Replacements in an antibody Fv against a Pseudomonas carrier domain-containing protein

The target is a carrier domain-containing protein from Pseudomonas, or one domain of it: MTGNLIEQKIRHFFIEDMVKDNVRNAASTDELDLDSLDQTELRVFLDEDFGIKFSELPDIDPFTTIEEIVEFIQKHSRIETV

The starting Fv, numbered sequentially along each chain, is: VH: QVQLQQWGAGLLKPSETLSLTCAVYGGSFRNVVWSWIRQPPGKGLEWIGEIDGSEGTNYNPSLKSRVTMSVDTSKNQFSLKVSSVTAADTAVYFCARFEITGVGLDVWGKGTTVTVSS VL: QSVLTQPPSASGTPGQRVSISCSGSSSNHYSLYVWWYQQLPGTAPKLLIFLNDDRPSGVPDRFSGSKSGTSASLAISGLRSEDEADYYCAADDRTNKEDVFGTGTKVTVL

Co-folded model of the target and the binder:
């Protein structure tokens, strides 16, 4: 799976769950202007849907673009092997 | 161990619809992305499309008008249809798993040879 | 057209180092990350390198990957006869919204 399907899931989250209608027309490289509540809700989403535990990570800068979020998921959302 | 088994008709006439199925054994069907890739004889790999458990899809733009993928979570299966086949669709078709986490196409089926008669 | 260009072939003798390039065009927006797959004759591809330079469990450390800008490289050190295979890079084309395999490189061990 690739960043394109991850992007679709992120866009669905912003548009349908957070009601950020401006995301419909945003390029993946456009700045999203997310406030602190948005960043908190995004981190909950990343934990729930991609298993990313922010409490186990060093300080992470706030996300500014869809592409940053996609690349972050690809790097940090690894399945542990048994 | 996760394993993929794939099947479908291997010999088609022009204009028929190619239909292949891939079953998942020994692993979760949820939170993964399922892909189809083909390889014409002596040629490289060509990505056909991908589907997740919520039936979100992304298809190769050059094939998109003829391709449909679906998932049956109750059977742990996903499938590919390619309509209006020609000799150019002759290839080995692979199903593969992509972990949603970005590791890559880490589990592959053994391939199904599909021949479209000229 | 989304194209990841690889040399069609590369060769070496046992013990040598072989490098394979993977280049995207400037008109495409590829993701930050590249994957590499090995395909032994008559078999399905196998994941070799993910996220530019990481190795799955079971892949020897003589396989290494790197990426700079739109160009990536796979290196095979200590070349062995069992490394004779086709190698494909892969990446996301984020502009055209498709997954792209490279053109493929046949590695021959002399």
């Amino acid at each position: 799976m690739t960043g394109n399907l991850i992007e679709q899931k992120i866009r669905h989250f912003f548009i349908e769950d957070m009601v950020k209608d401006n995301v419909r027309n945003a390029a993946s490289t456009d700045e999203l202007d997310l406030d602190s509540l948005d960043q908190t809700e995004l981190r909950v989403f990343l934990d729930e849907d991609f298993g990313i535990k922010f409490s186990e990570l060093p300080d992470i800068d706030p996300f500014t673009t869809i592409e940053e979020i996609v690349e972050f998921i690809q790097k940090h959302s690894r399945i542990e092997t048994v | 161990q996760v394993q993929l088994q794939q099947w479908g008709a291997g010999l088609l006439k022009p204009s028929e619809t190619l239909s292949l199925t891939c079953a998942v054994y020994g692993g979760s069907f949820r939170n993964v992305v399922w892909s189809w890739i083909r390889q014409p004889p002596g040629k490289g790999l060509e990505w056909i499309g991908e589907i997740d458990g919520s039936e979100g899809t992304n298809y190769n733009p050059s094939l998109k008008s003829r391709v449909t993928m679906s998932v049956d979570t109750s059977k742990n299966q996903f499938s590919l249809k390619v309509s209006s086949v020609t000799a150019a669709d002759t290839a080995v078709y692979f199903c593969a798993r992509f972990e949603i986490t970005g590791v890559g196409l880490d589990v592959w089926g053994k391939g199904t040879t599909v021949t479209v008669s000229s | 057209q989304s194209v990841l260009t690889q040399p069609p072939s590369a060769s070496g003798t046992p013990g040598q180092r072989v490098s394979i390039s993977c280049s995207g065009s400037s008109s495409n927006h590829y993701s930050l990350y590249v994957w590499w797959y090995q395909q032994l004759p008559g078999t399905a591809p196998k994941l070799l390198i993910f996220l530019n330079d990481d190795r799955p469990s079971g892949v020897p450390d003589r396989f290494s990957g790197s990426k700079s800008g739109t160009s990536a490289s796979l290196a095979i050190s200590g070349l062995r006869s069992e490394d004779e295979a086709d190698y494909y890079c892969a990446a996301d084309d984020r502009t055209n919204k498709e997954d792209v395999f490279g053109t493929g490189t046949k590695v021959t061990v002399l």

All structures and outcomes here are computed predictions, and none has been tested by experiment.

1. The first candidate changes light-chain leucine 32 to lysine in CDR-L1, where the leucine rests against target Glu71. The predicted effect is improved target engagement relative to the starting design. Lys32 keeps that contact and adds a salt bridge to Glu71, while light-chain His29 gains a hydrogen bond to target Glu67. A positive charge probably suits this acidic helix face, and the replacement is carried forward.

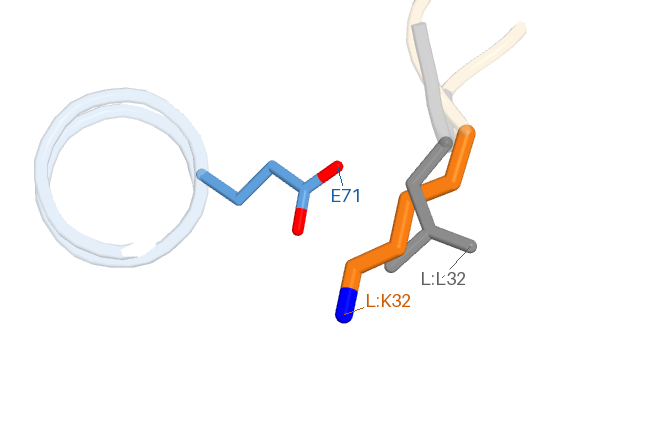
Light-chain leucine 32 to lysine beside target Glu71, with the old side chain gray, the new one orange and target residues blue. Only one of the repeated predictions is pictured each time, with dashes for its possible hydrogen bonds; the text follows the consensus of the predictions, so the two can differ.

2. Next comes heavy-chain glycine 56 to isoleucine in CDR-H2. The glycine only grazes target Leu5 and Gln8. The computed verdict is greatly improved binding. Ile56 lies against Gln8, and heavy-chain Arg30 gains a hydrogen bond to the backbone of target Glu48. The added nonpolar bulk seems to fill space beside the target's first helix, outweighing losses that include the light-chain Lys32 salt bridge. Ile56 is kept.

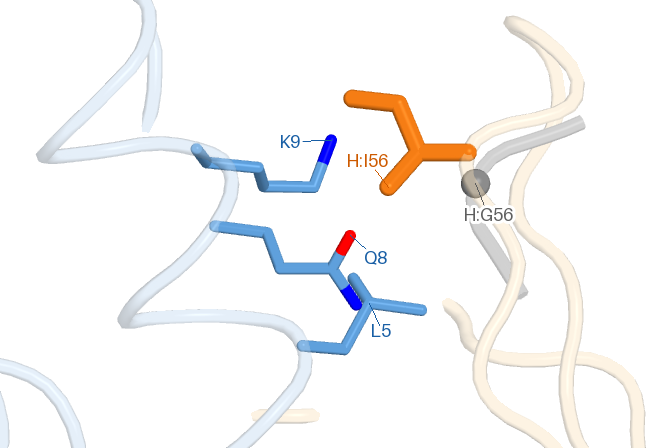
Heavy-chain glycine 56 to isoleucine, with target Leu5, Gln8 and Lys9.

3. Heavy-chain arginine 30 to histidine alters the CDR-H1 residue that now bonds to the backbone of target Glu48. This leaves the predicted hold about as it is in the best design so far. His30 finds no stable partner on the target, which suggests that the arginine's hydrogen bond is dispensable. The replacement is not adopted.

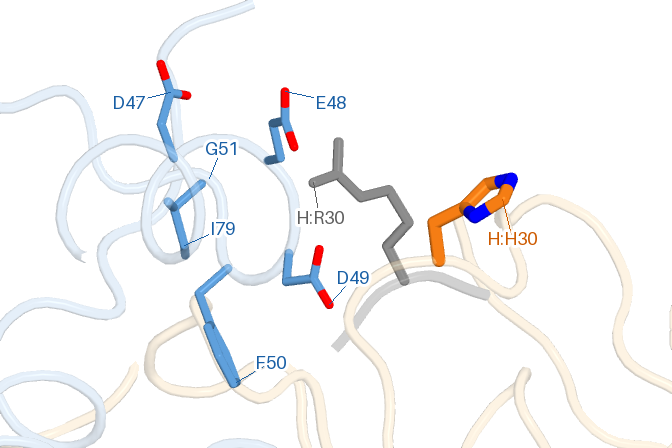
Heavy-chain arginine 30 to histidine, near target Asp47 through Gly51 and Ile79.

4. Heavy-chain arginine 30 to threonine puts a short, branched residue in place of the same partner of target Glu48. The modelled grip loosens. Like histidine, threonine makes no lasting contact, so the missing hydrogen bond cannot by itself explain the decline. Heavy-chain Thr101 also comes away from target Ser77, but the cause remains unclear. Arg30 stays.

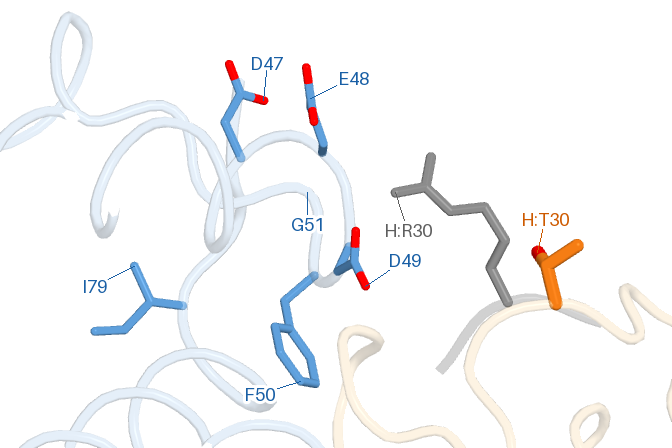
Heavy-chain arginine 30 to threonine, near target Asp47 through Gly51 and Ile79.

5. In CDR-L2, light-chain leucine 51 to tyrosine enlarges a residue that just brushes target Gln74 and Lys75. Predicted engagement is reduced relative to the best design so far. Yet Tyr51 settles against Gln74 and hydrogen-bonds to its backbone. These added contacts do not explain the result, although the ring may be awkward to accommodate. Leu51 is retained.

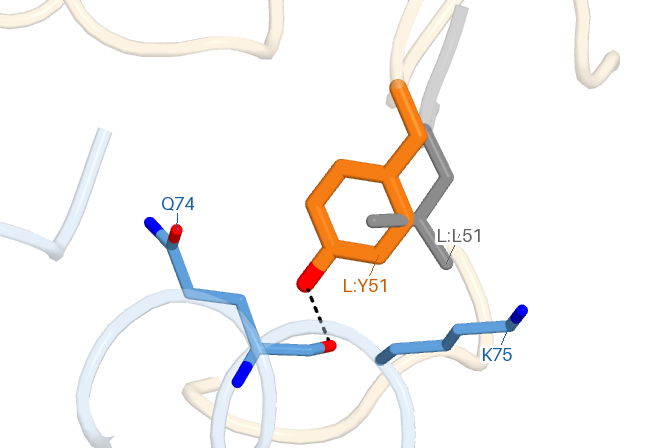
Light-chain leucine 51 to tyrosine, with target Gln74 and Lys75.

6. This candidate changes light-chain aspartate 92 to leucine in CDR-L3. The aspartate touches target Met1 and hydrogen-bonds to Gln74 and to the backbone of Met1, Thr2 and Gly3. The verdict is sharply reduced predicted binding. The variant cannot be placed on the target with confidence, so its contacts are unknown. Leucine's side chain cannot form hydrogen bonds, and the target's amino terminus probably loses an anchor. Asp92 stays.

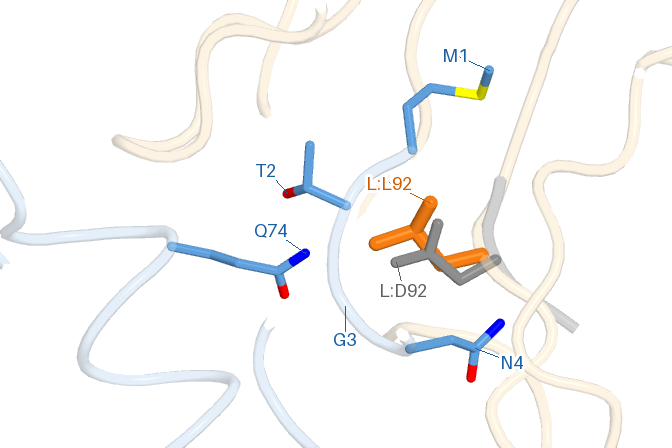
Light-chain aspartate 92 to leucine, with the variant laid onto the earlier design's pose beside target Met1 through Asn4 and Gln74.

7. Heavy-chain threonine 101 to serine removes a methyl group from a CDR-H3 residue that sits against target Ser77. The replacement leaves the predicted hold tighter. Ser101 still meets Ser77, while heavy-chain Phe98 and Glu99 pick up contacts with target Met1 and Ile79, respectively. The unbranched side chain may let the whole loop settle more closely. With Ser101 added, this becomes the best design so far.

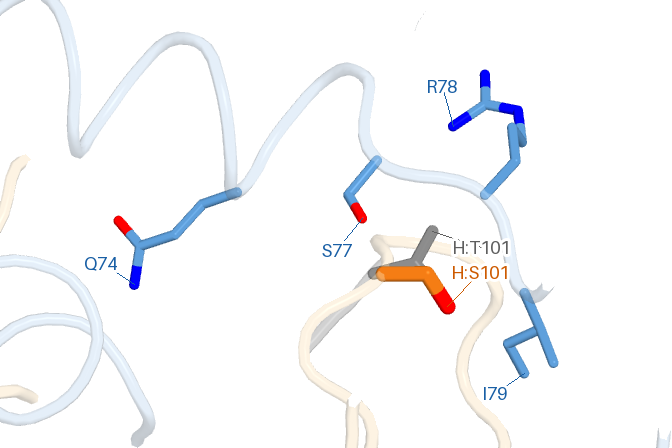
Heavy-chain threonine 101 to serine, with target Gln74, Ser77, Arg78 and Ile79.

8. The next replacement is light-chain arginine 94 to threonine in CDR-L3. The arginine forms salt bridges with target Glu7 and Glu67 and hydrogen-bonds to Asn4 and the Gly3 backbone. The computed grip neither tightens nor loosens appreciably. Thr94 merely skims target Asn4, Ser28 and Glu67, while light-chain His29 and Lys32 add contacts with target Glu67 and Glu71. These may compensate, or the arginine's bonds may barely repay the cost of displacing water. Arg94 remains.

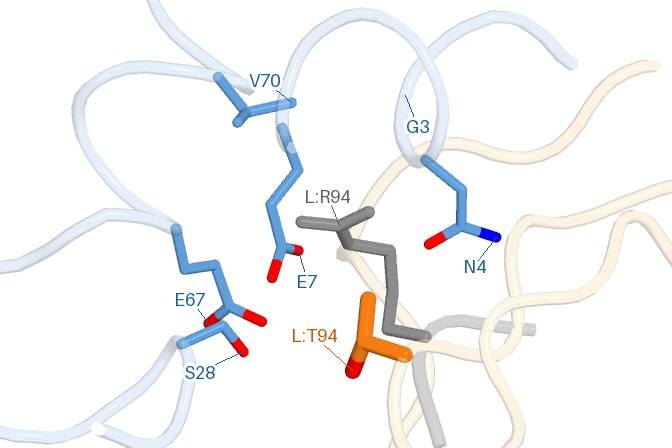
Light-chain arginine 94 to threonine, with target Gly3, Asn4, Glu7, Ser28 and Glu67.

9. Heavy-chain glutamate 99 to glycine removes the side chain of the CDR-H3 residue lying against target Ile79. The predicted effect on engagement is a reduction. Gly99 has no persistent target contact, and neighbouring Ile100 loses touch with target Ile6. Lost packing and a more flexible loop could both contribute, and Glu99 is kept.

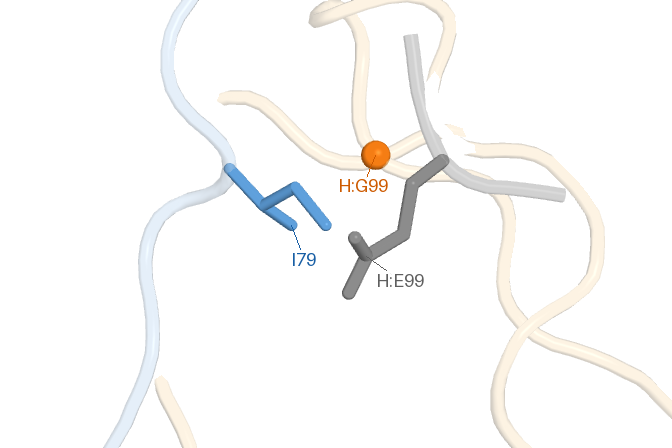
Heavy-chain glutamate 99 to glycine, beside target Ile79.

10. Heavy-chain isoleucine 56 to glycine restores the starting residue where the isoleucine now covers target Leu5 and Gln8. The modelled verdict is greatly reduced binding. Gly56 scarcely reaches Leu5, and light-chain Arg94 loses its salt bridge to target Glu67. This mirrors the second candidate and supports the inference that side-chain bulk against this helix matters. Ile56 stays.

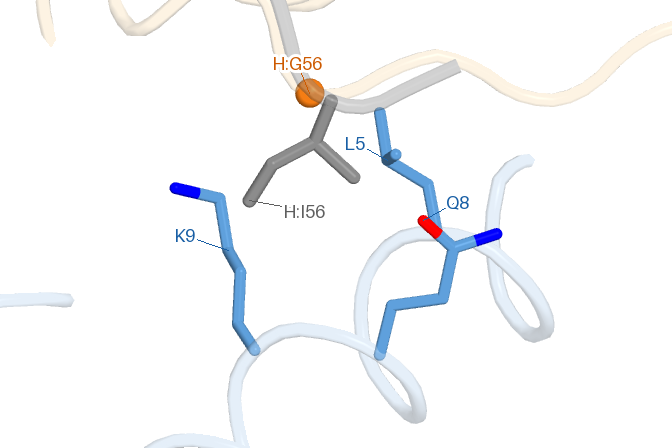
Heavy-chain isoleucine 56 to glycine, with target Leu5, Gln8 and Lys9.

11. In CDR-H3, heavy-chain isoleucine 100 to arginine replaces a residue nestled among target Thr2, Ile6 and Phe50. It leaves the predicted hold far looser than in the best design so far. Arg100 instead meets target Glu80 and forms a salt bridge with it. That ion pair apparently cannot make up for vacating a largely hydrophobic patch, where a charge would be costly to bury. Ile100 is retained.

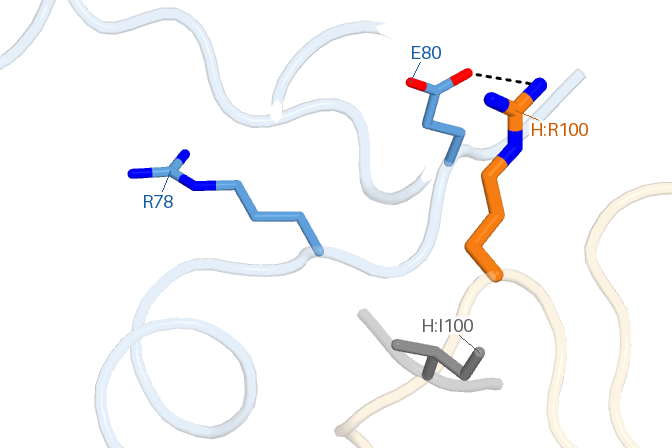
Heavy-chain isoleucine 100 to arginine, with the old binder laid onto the new pose beside target Arg78 and Glu80.

12. Light-chain tyrosine 33 to methionine changes a CDR-L1 residue that leans on target Glu71 and Gln74. The predicted grip loosens markedly. Met33 contacts target Lys75 instead, and light-chain His29 loses its hydrogen bond to target Glu67. The rigid ring probably gives this helix a broad resting surface that a flexible chain cannot reproduce. Tyr33 remains.

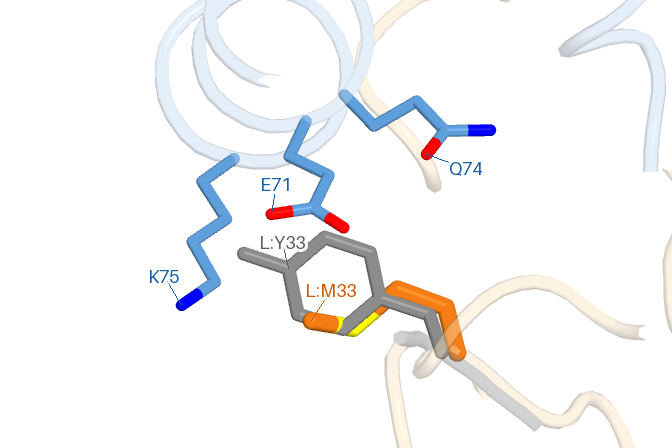
Light-chain tyrosine 33 to methionine, with target Glu71, Gln74 and Lys75.

13. This candidate changes light-chain aspartate 99 to methionine in CDR-L3, where the aspartate adjoins target Met1. Computed engagement falls far below that of the best design so far. Met99 lies against target Thr2, heavy-chain Val33 switches from Thr2 to Met1, and heavy-chain Glu50 gains a hydrogen bond to Thr2. The target's amino terminus appears to be reseated less favorably. Asp99 stays.

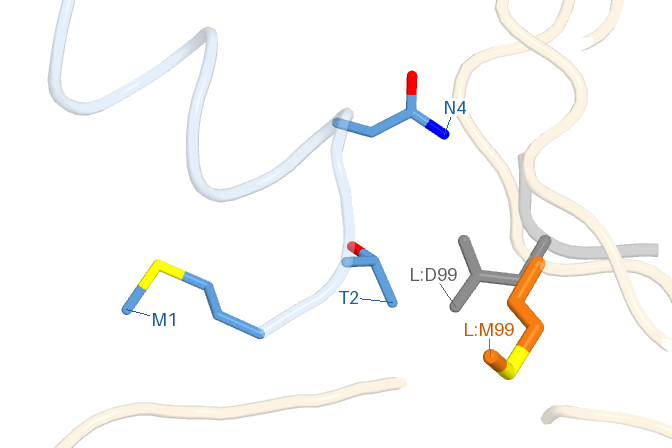
Light-chain aspartate 99 to methionine, with target Met1, Thr2 and Asn4.

14. Light-chain aspartate 99 to leucine swaps the same neighbour of target Met1 for a nonpolar residue closer to it in shape. The verdict is much weaker predicted binding. Leu99 also moves to target Thr2, with nearly the same rearrangement around it. Since both hydrophobic residues behave alike, the aspartate's charge or polarity probably matters, perhaps by complementing the target's terminal amino group. Asp99 is again kept.

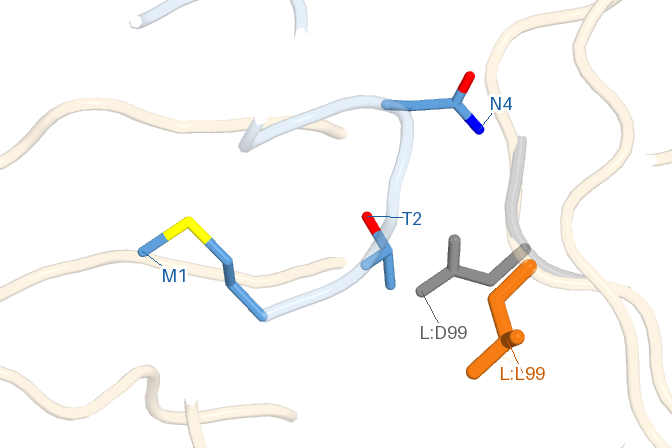
Light-chain aspartate 99 to leucine, with target Met1, Thr2 and Asn4.

15. Heavy-chain aspartate 52 to glycine removes a CDR-H2 side chain that touches target Leu5 and forms a salt bridge with Lys9. This leaves the modelled hold far looser. Gly52 keeps only a glancing contact with Leu5, and the backbone of heavy-chain Thr57 no longer bonds to target Gln8. The aspartate likely both pairs with the lysine and steadies the loop, and it is retained.

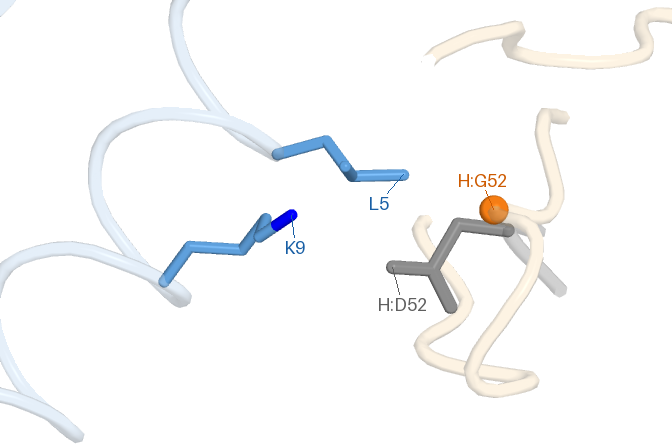
Heavy-chain aspartate 52 to glycine, with target Leu5 and Lys9.

16. Heavy-chain serine 28 to glutamine lengthens a CDR-H1 residue that hardly reaches target Thr81. The predicted grip is essentially unchanged. Gln28 makes only marginal contact with Thr81 and Val82 at the target's tail, so the position seems too peripheral for this change to matter. Ser28 stays.

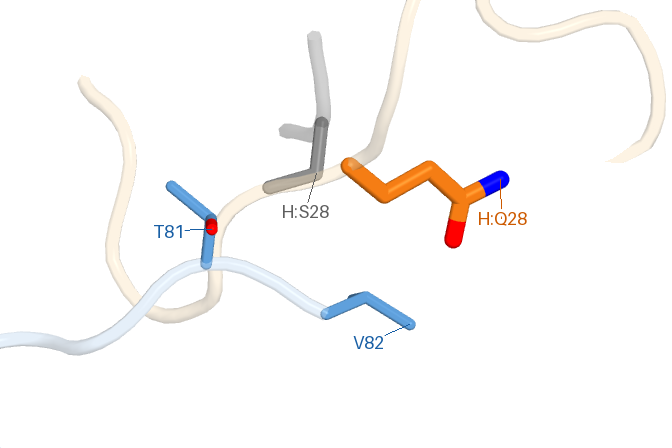
Heavy-chain serine 28 to glutamine, with target Thr81 and Val82.

17. Light-chain glutamate 98 to tryptophan alters a CDR-L3 residue that hydrogen-bonds through its backbone to target Asn4. The computed effect is reduced engagement. Trp98 preserves that bond, but its ring gains no contact. Meanwhile heavy-chain Asn58 takes over from Thr57 in bonding to target Gln8, and heavy-chain Asn31 and Glu99 release target Ser77 and Ile79. The bulky ring may shift the fit indirectly, and Glu98 is kept.

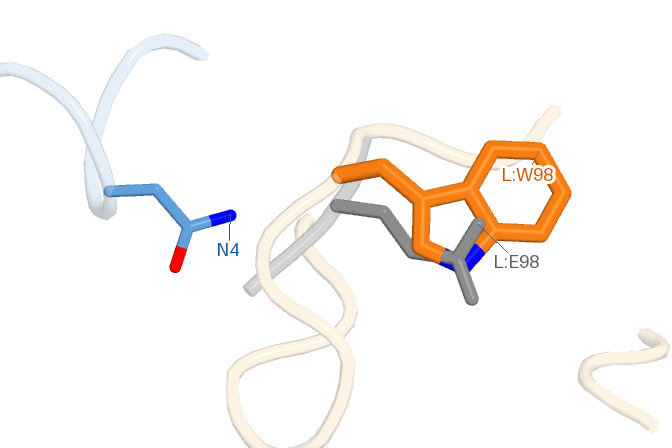
Light-chain glutamate 98 to tryptophan, beside target Asn4.

The best design overall is the seventh candidate, which combines light-chain Lys32 with heavy-chain Ile56 and Ser101. It is predicted to bind far better than the starting design, and its interface is modelled with confidence.

Its sequence is: VH: QVQLQQWGAGLLKPSETLSLTCAVYGGSFRNVVWSWIRQPPGKGLEWIGEIDGSEITNYNPSLKSRVTMSVDTSKNQFSLKVSSVTAADTAVYFCARFEISGVGLDVWGKGTTVTVSS VL: QSVLTQPPSASGTPGQRVSISCSGSSSNHYSKYVWWYQQLPGTAPKLLIFLNDDRPSGVPDRFSGSKSGTSASLAISGLRSEDEADYYCAADDRTNKEDVFGTGTKVTVL

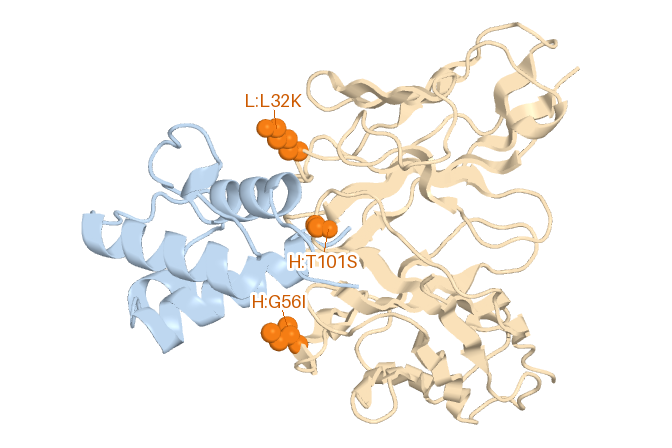
The whole final complex, with the target pale blue, the binder pale orange and the side chains that differ from the start as orange spheres.

The predictions favor a binder that meets the target's amino terminus with short acidic side chains, light-chain Asp92 and Asp99, and covers the adjoining helix with nonpolar ones. Heavy-chain Ile56 supplies that bulk at target Leu5 and Gln8, and heavy-chain Ile100 does so at target Ile6 and nearby Phe50, while heavy-chain Asp52 pairs with target Lys9. Along the helix bearing target Glu71 and Gln74, the favored residues are an aromatic tyrosine at light-chain position 33 and lysine rather than leucine at 32. Near target Ser77 and Ile79, a small serine at heavy-chain position 101 is preferred, with Glu99 left in place.

The predictions disfavor hydrophobic replacements for those light-chain aspartates, arginine at heavy-chain position 100, glycine at heavy-chain positions 52, 56 or 99, and large rings at light-chain positions 51 or 98. Heavy-chain position 28 and light-chain position 94 tolerate the replacements tried, and heavy-chain position 30 accepts histidine better than threonine. An extra hydrogen bond or salt bridge is no guarantee of stronger predicted binding, particularly when it comes at the expense of nonpolar packing.